The starting design is a 77-residue minibinder that lies mainly with its third and fourth helices against a polymerase nucleotidyl transferase domain-containing protein from the Rhizobium/Agrobacterium group.

Target: MTTRLDRRQVIERLRDDAEAVRSCGATSLYVYGSVARDEAVTTSDIDLFIDYDPASRFNAFDLIGIKLMLEKHLETPVDITTRDGLHPQLKASIEASAVRVF

Starting design: MREILEKMISFLETHDMDDEEDIKELERLLTEFAKAYREEGGGDDDENIDLLLELLKEARETGDWPYFIQVLRMFKN

Folding the sequences together gives this model.
Amino acid sequence: MTTRLDRRQVIERLRDDAEAVRSCGATSLYVYGSVARDEAVTTSDIDLFIDYDPASRFNAFDLIGIKLMLEKHLETPVDITTRDGLHPQLKASIEASAVRVF
Amino acid sequence: MREILEKMISFLETHDMDDEEDIKELERLLTEFAKAYREEGGGDDDENIDLLLELLKEARETGDWPYFIQVLRMFKN
């Protein structure tokens, strides 16, 4: 039986990592996709996007670092991107349904 | 650095990544990319290579090559 992955529990665990995620350069963290719709199961990926300060030295290696750290903590695959990295055709709908973690 | 990045993306878009020869070529390109990135002032190439190889490992395990390509495209700015 596939167990649901509770949105509140996912957000709470992400908030436990908020300072670590900020220290890697993110200024915000959002969850979208099946977790945001509260439709995720334990086999679901966790879809995230972040903002960052464009004047900072934030780069894709920092993003990969955030991804791997969160996957280790959540023990679940995480697909993380930047707001600008969202697929253009889906960006508006993703932003409208996303849940802010911090 | 951009030339290597575009090589990697083209390679991923034209190959299924099903055989070990394709994986070895991608690993070679990733290493070359990380070294070029360091030469342009972008950080420690050993740490960057490790991050890219971990991302590759996940792509192989999950089959999510579109996400792998999406992350590579972020380097294009």

All structures and outcomes here are computed predictions, plausible but unconfirmed by measurement.

The binder's Tyr37, Asn48, Leu51, Leu52 and Phe75 gather around target Phe61, while its Leu51, Leu55 and Val71 cover target Ile64. Beside this hydrophobic patch, binder Tyr67 and Gln70 hydrogen-bond to a target strand. Binder Glu58 pairs with target Lys67 but lies near the target's acidic Glu71 and Asp79, and binder Asp64 sits close to target Asp45 and Asp79. Each variant is built on and compared with the reference, the best design so far.

Judged against the starting design, the p.Leu55Ser variant's predicted hold on the target is far looser. Leu55, on the binder's third helix, rests against target Ile64 and Lys67, and with serine there the binder cannot be placed reliably. A small polar side chain probably leaves that nonpolar surface uncovered.

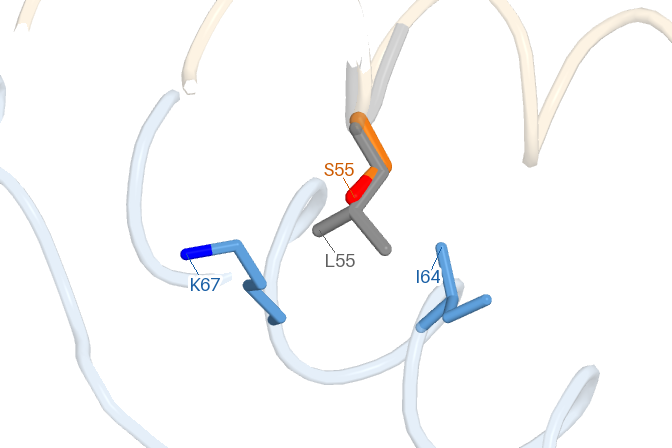
The p.Leu55Ser edit, with the old side chain in gray, the new one in orange, and target Ile64 and Lys67 in blue. These views use one predicted model apiece and draw its polar contacts as dashes; the description keeps to bonds found in a majority of the models.

The p.Asp19Ser variant probably binds about as strongly as the reference. This binder loop position makes no lasting contact with the target as either aspartate or serine, and the edit is not kept.

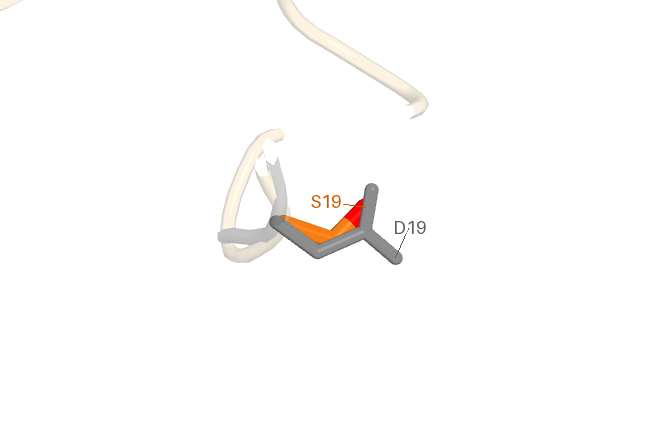
The p.Asp19Ser edit, with the old binder superposed on the new pose and no target residue near enough to draw.

For p.Leu52Phe, binding is computed to be weaker than that of the reference. Leu52, on the binder's third helix, touches target Phe61, and phenylalanine reaches target Ile64 as well. The added contact does not explain the loss, though the rigid ring may fit less comfortably. Leucine stays.

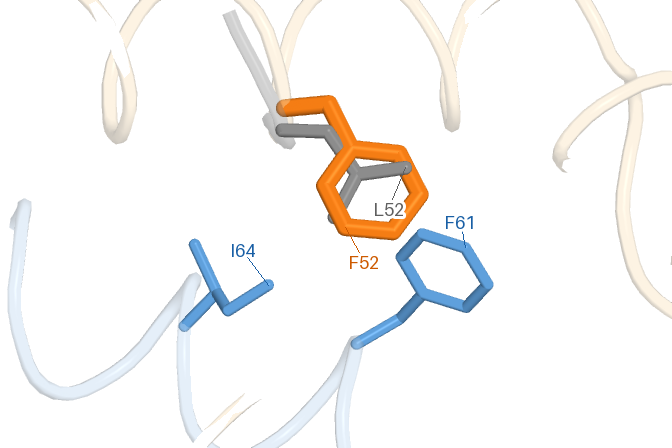
The p.Leu52Phe edit beside target Phe61 and Ile64.

For p.Leu51Asn/p.Tyr67Lys, the model expects binding to fall steeply. In the reference, binder Leu51 covers target Phe61 and Ile64, while binder Tyr67 lies against target Lys67, Asp79 and Ile80 and bonds to the Ile80 backbone. The variant has no dependable pose. Either the amide on the hydrophobic patch or the loss of the ring could be responsible.

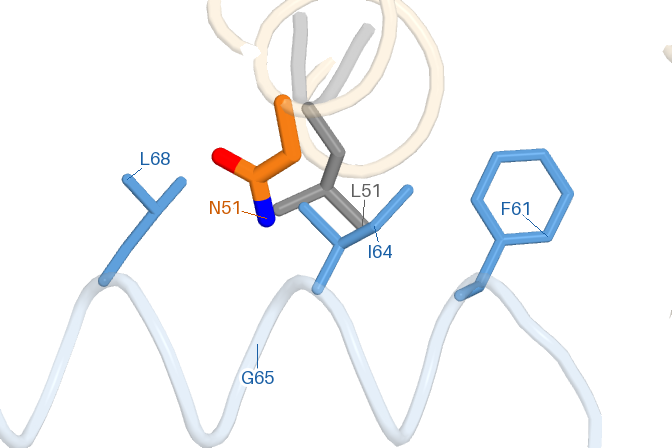
The p.Leu51Asn edit with target Phe61, Ile64, Gly65 and Leu68.

Against the reference, the modelled grip of p.Ala34Val/p.Glu58Asp/p.Gln70Trp is much looser. Binder Ala34 has no steady partner on the target, but Glu58 pairs with target Lys67, and binder Gln70 hydrogen-bonds to target Thr81 and the Gly85 backbone. Bulky tryptophan may disrupt those bonds, although the variant's placement is too uncertain to single out an edit.

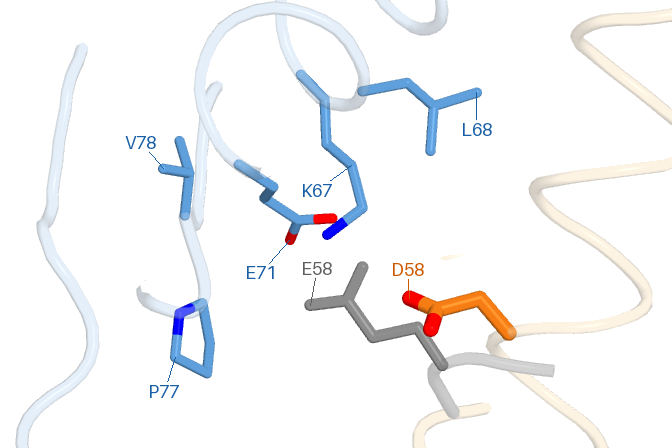
The p.Glu58Asp edit near target Lys67, Leu68 and Glu71.

The p.Gly41Glu variant is predicted to bind more strongly, and it becomes the reference. Neither residue at this site in the binder's second helix keeps contact with the target. Glutamate favors a helix more than glycine does, so it may steady the segment carrying binder Tyr37.

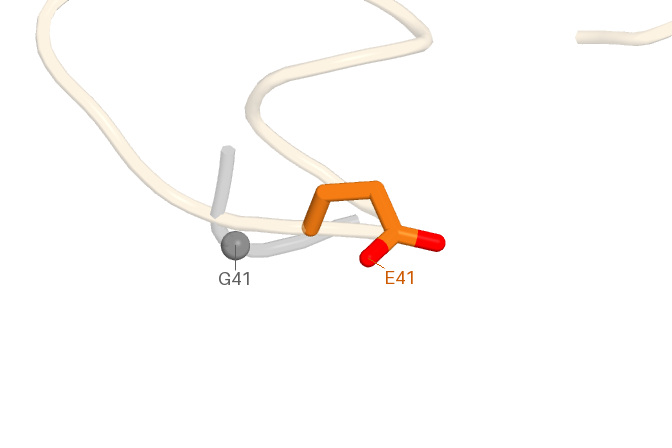
The p.Gly41Glu edit, with no target residue within drawing range.

Assessed for binding, p.Leu51Phe/p.Glu54Gln/p.Tyr67Phe is predicted to be far weaker than the reference. Binder Leu51, on target Phe61 and Ile64, grows bulkier; binder Glu54, on target Leu68, loses its charge; and binder Tyr67 loses its hydroxyl, probably the group that bonds to the target Ile80 backbone. No trustworthy pose emerges, and the effects cannot be separated.

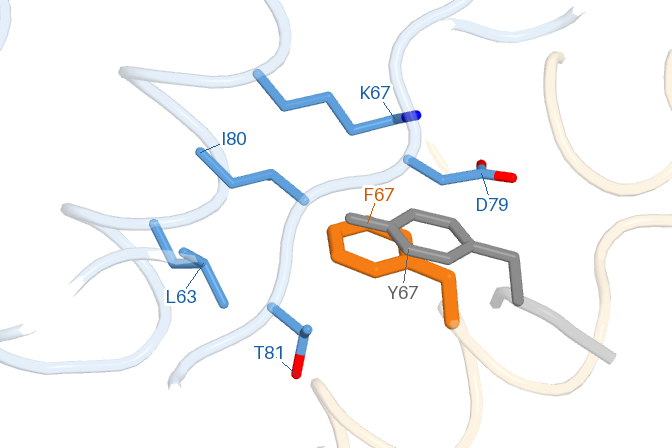
The p.Tyr67Phe edit beside target Lys67, Asp79 and Ile80.

With p.Glu58Asn/p.Asp64Tyr/p.Tyr67Leu, binding is expected to drop sharply. The edits remove binder acids from an acidic neighborhood, but also take away the charge paired with target Lys67 and the tyrosine bonded to target Ile80. The new contacts are unresolved, but those losses may outweigh any relief from repulsion.

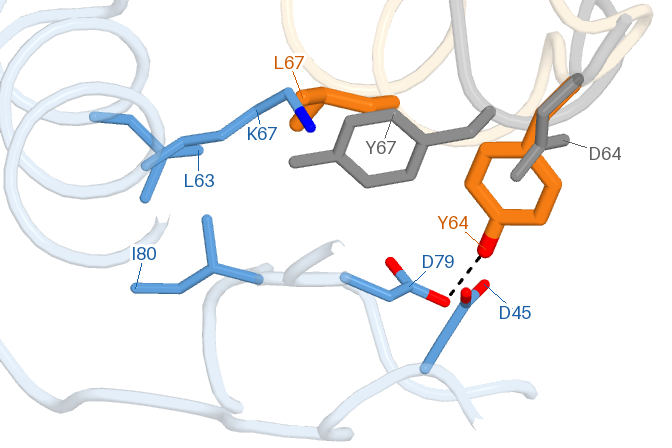
The p.Asp64Tyr/p.Tyr67Leu edits near target Asp45, Lys67, Asp79 and Ile80.

Compared with the reference, p.Asp19Ser/p.Asp45Glu has a firmer predicted hold, and both edits are carried forward. Neither binder position engages the target before or after, so contacts offer no explanation. Since p.Asp19Ser alone makes little difference on the starting design, the gain may come from Glu45 in the binder's third helix or from the combination.

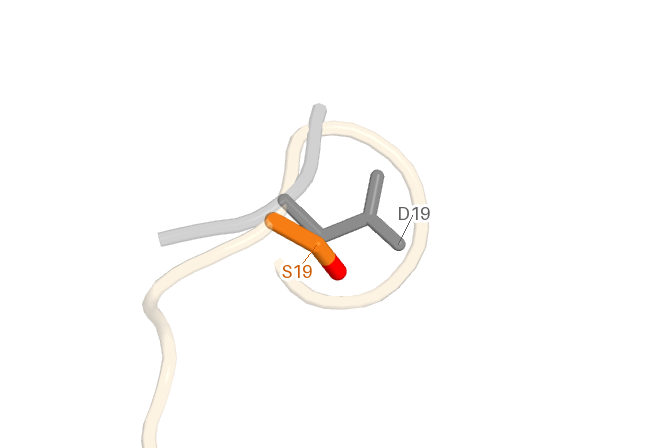
The p.Asp19Ser edit, with no target residue close enough to show.

The p.Glu58Asp/p.Phe75Ile variant is predicted to bind far less strongly. Binder Asp58 keeps the salt bridge to target Lys67. On the fourth helix, binder Ile75 still meets target Phe61 but misses Ala60, which phenylalanine reaches. Binder Tyr37 also loses its hydrogen bond to target Asn59, and binder Leu52 leaves target Phe61. This suggests a loosened hydrophobic cluster, though neither edit is tested alone.

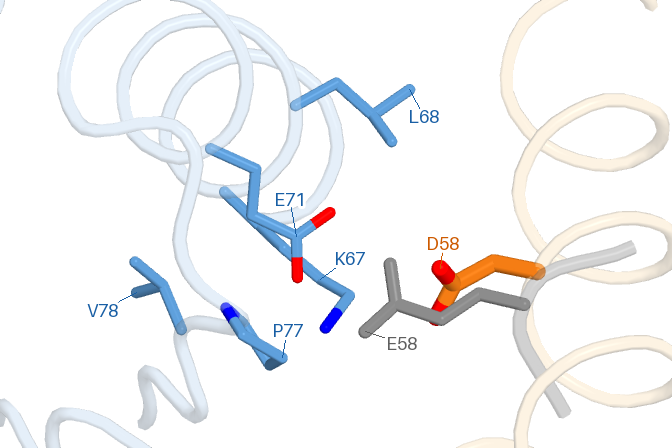
The p.Glu58Asp edit with target Lys67, Glu71 and their neighbors.

Binding of p.Glu58Arg/p.Asp64Asn/p.Val71Ile is computed to be stronger, making this variant the new reference. Binder Arg58 trades the salt bridge to target Lys67 for one to Glu71 and leans on target Leu68. In the adjoining loop, binder Asn64 hydrogen-bonds to target Asp79, where aspartate brings like charges together. Binder Ile71, like valine, covers target Ile64. Better charge matching is a plausible reason, but the credit belongs to the set.

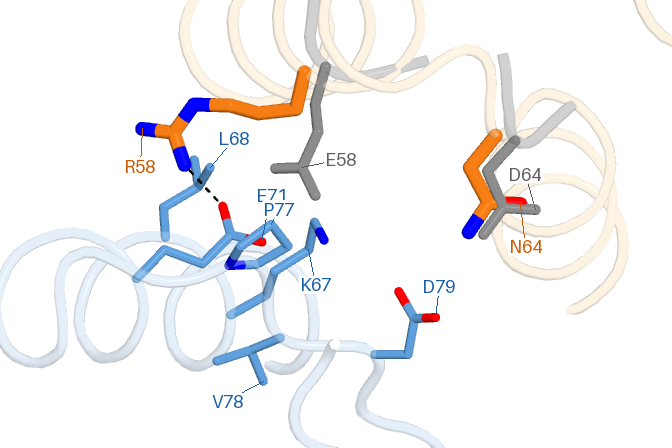
The p.Glu58Arg/p.Asp64Asn edits facing target Lys67, Leu68, Glu71 and Asp79.

For p.Tyr67Gln/p.Phe68Met, the model expects binding to rise, and both edits join the reference. Binder Gln67 preserves the bond to the target Ile80 backbone and adds hydrogen bonds to target Lys67 and Asp79. An amide both donates and accepts, which may suit this mixed site. Binder Met68, like phenylalanine, stays off the target but could contribute from within the fold. Binder Arg58 meanwhile lifts away from target Leu68.

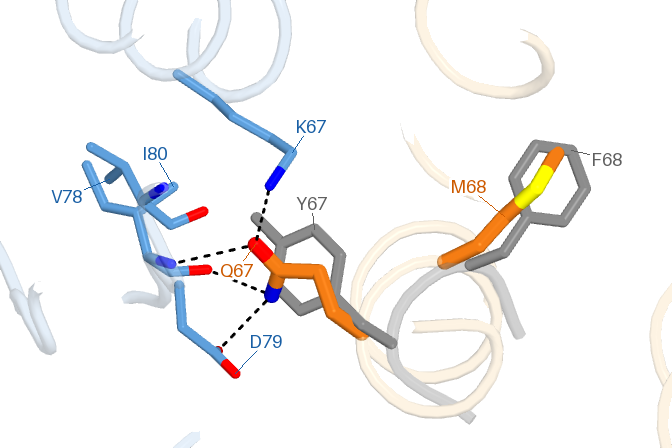
The p.Tyr67Gln/p.Phe68Met edits with target Lys67, Val78, Asp79 and Ile80.

Judged against the reference, the p.Asn48Tyr/p.Gln67Tyr variant's predicted hold is looser. Binder position 48 touches target Phe61 with either side chain. Binder Tyr67 keeps the backbone bond to target Ile80 but gives up glutamine's bonds to target Lys67 and Asp79. That loss may be what matters, even though binder Arg58 now settles against target Lys67 and Leu68.

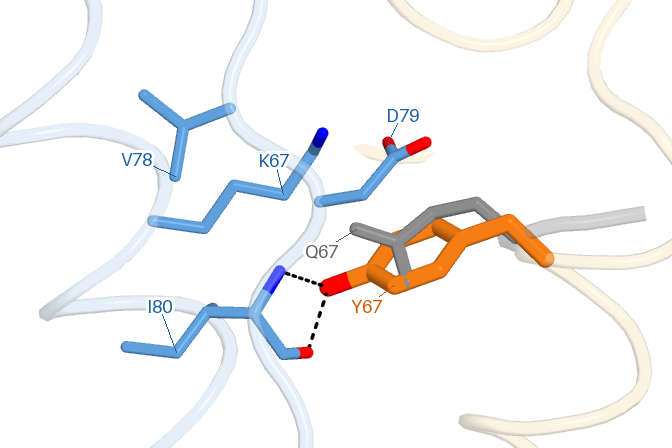
The p.Gln67Tyr edit beside target Lys67, Asp79 and Ile80.

The p.Arg58Leu variant is predicted to bind less strongly. Leucine lies against target Leu68 and Glu71 but cannot form arginine's salt bridge, and binder Gln67 loses its hydrogen bond to target Asp79. Nonpolar contact appears to be a poor exchange for charge pairing here.

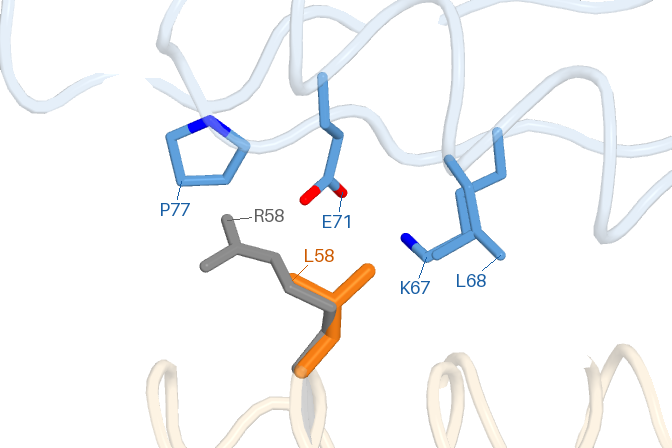
The p.Arg58Leu edit near target Lys67, Leu68, Glu71 and Pro77.

For p.Arg58His, computed binding is far weaker than that of the reference. Histidine touches target Leu68 and replaces the salt bridge to Glu71 with a hydrogen bond. Target Lys67 gains contact with binder Ile71 but loses its bond to binder Gln67. A shorter, mostly neutral side chain probably serves the acid poorly, though the contacts leave unclear why the drop exceeds leucine's.

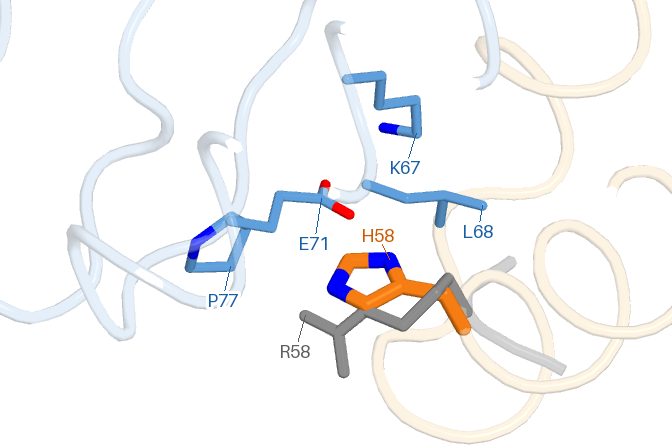
The p.Arg58His edit near target Lys67, Leu68, Glu71 and Pro77.

For p.Tyr37Glu/p.Asn48Ser/p.Gln67Met, the model expects a large fall in binding. Binder Tyr37 and Asn48 flank target Phe61 in the reference, and an acid and a small serine probably cover it poorly. Methionine also lacks the amide that binder Gln67 bonds through. With no convincing pose, any of these could contribute.

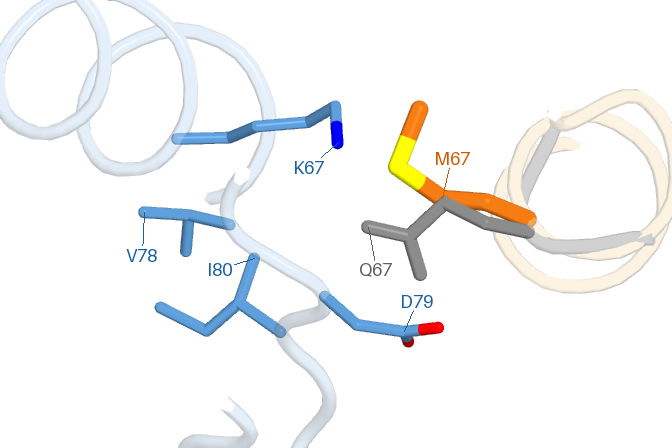
The p.Gln67Met edit, with the variant superposed on the earlier design's pose, beside target Lys67, Asp79 and Ile80.

Set against the reference, p.Gln67Arg/p.Phe75Tyr has a much looser modelled grip. Arginine replaces the binder's hydrogen-bonding amide with a long cation near target Lys67, while tyrosine adds a hydroxyl where binder Phe75 meets target Ala60 and Phe61. Either could be disruptive, but the variant's contacts cannot be established.

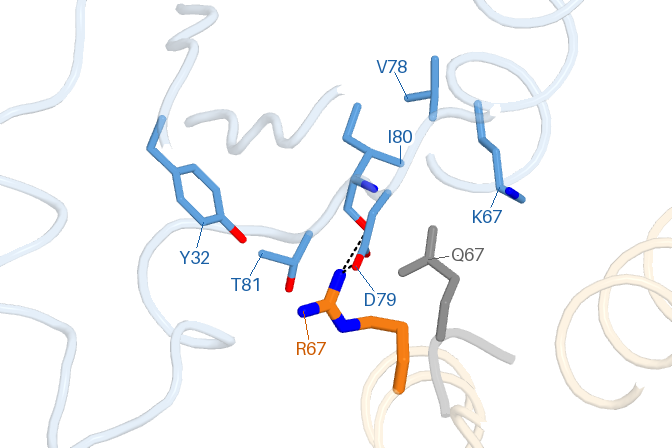
The p.Gln67Arg edit with target Tyr32, Lys67, Asp79 and Ile80.

The p.Asn64Asp/p.Gln67Tyr variant is expected to bind less strongly. Binder Asp64 exchanges a hydrogen bond to target Asp79 for likely repulsion from that residue and target Asp45. Binder Tyr67 again lacks the bonds to target Lys67 and Asp79, and the added contact of binder Arg58 with target Lys67 and Leu68 does not seem to compensate.

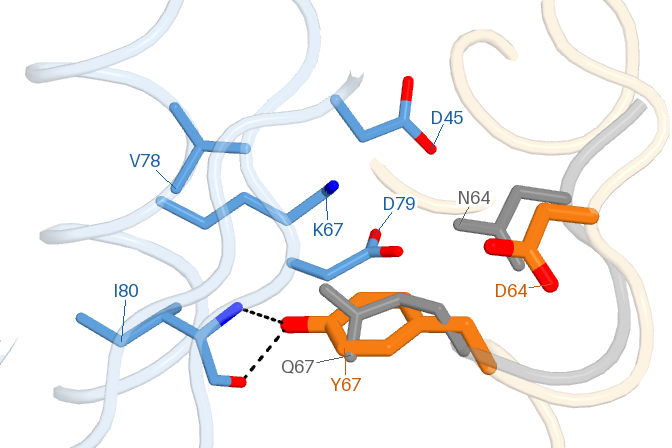
The p.Asn64Asp/p.Gln67Tyr edits near target Asp45, Lys67, Asp79 and Ile80.

The best design overall carries p.Asp19Ser/p.Gly41Glu/p.Asp45Glu/p.Glu58Arg/p.Asp64Asn/p.Tyr67Gln/p.Phe68Met/p.Val71Ile. It is predicted to bind far better than the starting design, through a confidently modelled interface.

Final design: MREILEKMISFLETHDMDSEEDIKELERLLTEFAKAYREEEGGDEDENIDLLLELLKRARETGNWPQMIQILRMFKN

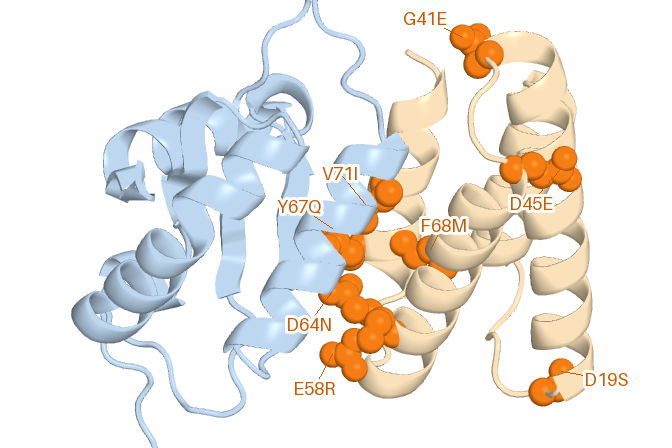
The final complex, with the target in pale blue, the binder in pale orange, and side chains that differ from the start as orange spheres.

The predictions favor a binder that fits closely around target Phe61 and Ile64, using leucines at its positions 51, 52 and 55, aromatic Tyr37 and Phe75, and a branched nonpolar residue at 71. Binder Met74 on target Leu63 and Thr82, and binder Thr62 on target Pro77, extend this surface but remain untested. Along the polar edge, the favored combination is binder Arg58 opposite target Glu71, with neutral amides at binder positions 64, 67 and 70 bonding to target Lys67 and the strand from Asp79 to Thr81. Away from the interface, glutamate is preferred to glycine at binder position 41.

On the binder, single edits argue against serine at 55, phenylalanine at 52, and leucine or histidine at 58. Combined edits argue more tentatively against an acid at 64, against replacing Gln67 or Gln70, and against disturbing Tyr37, Leu51 or Phe75.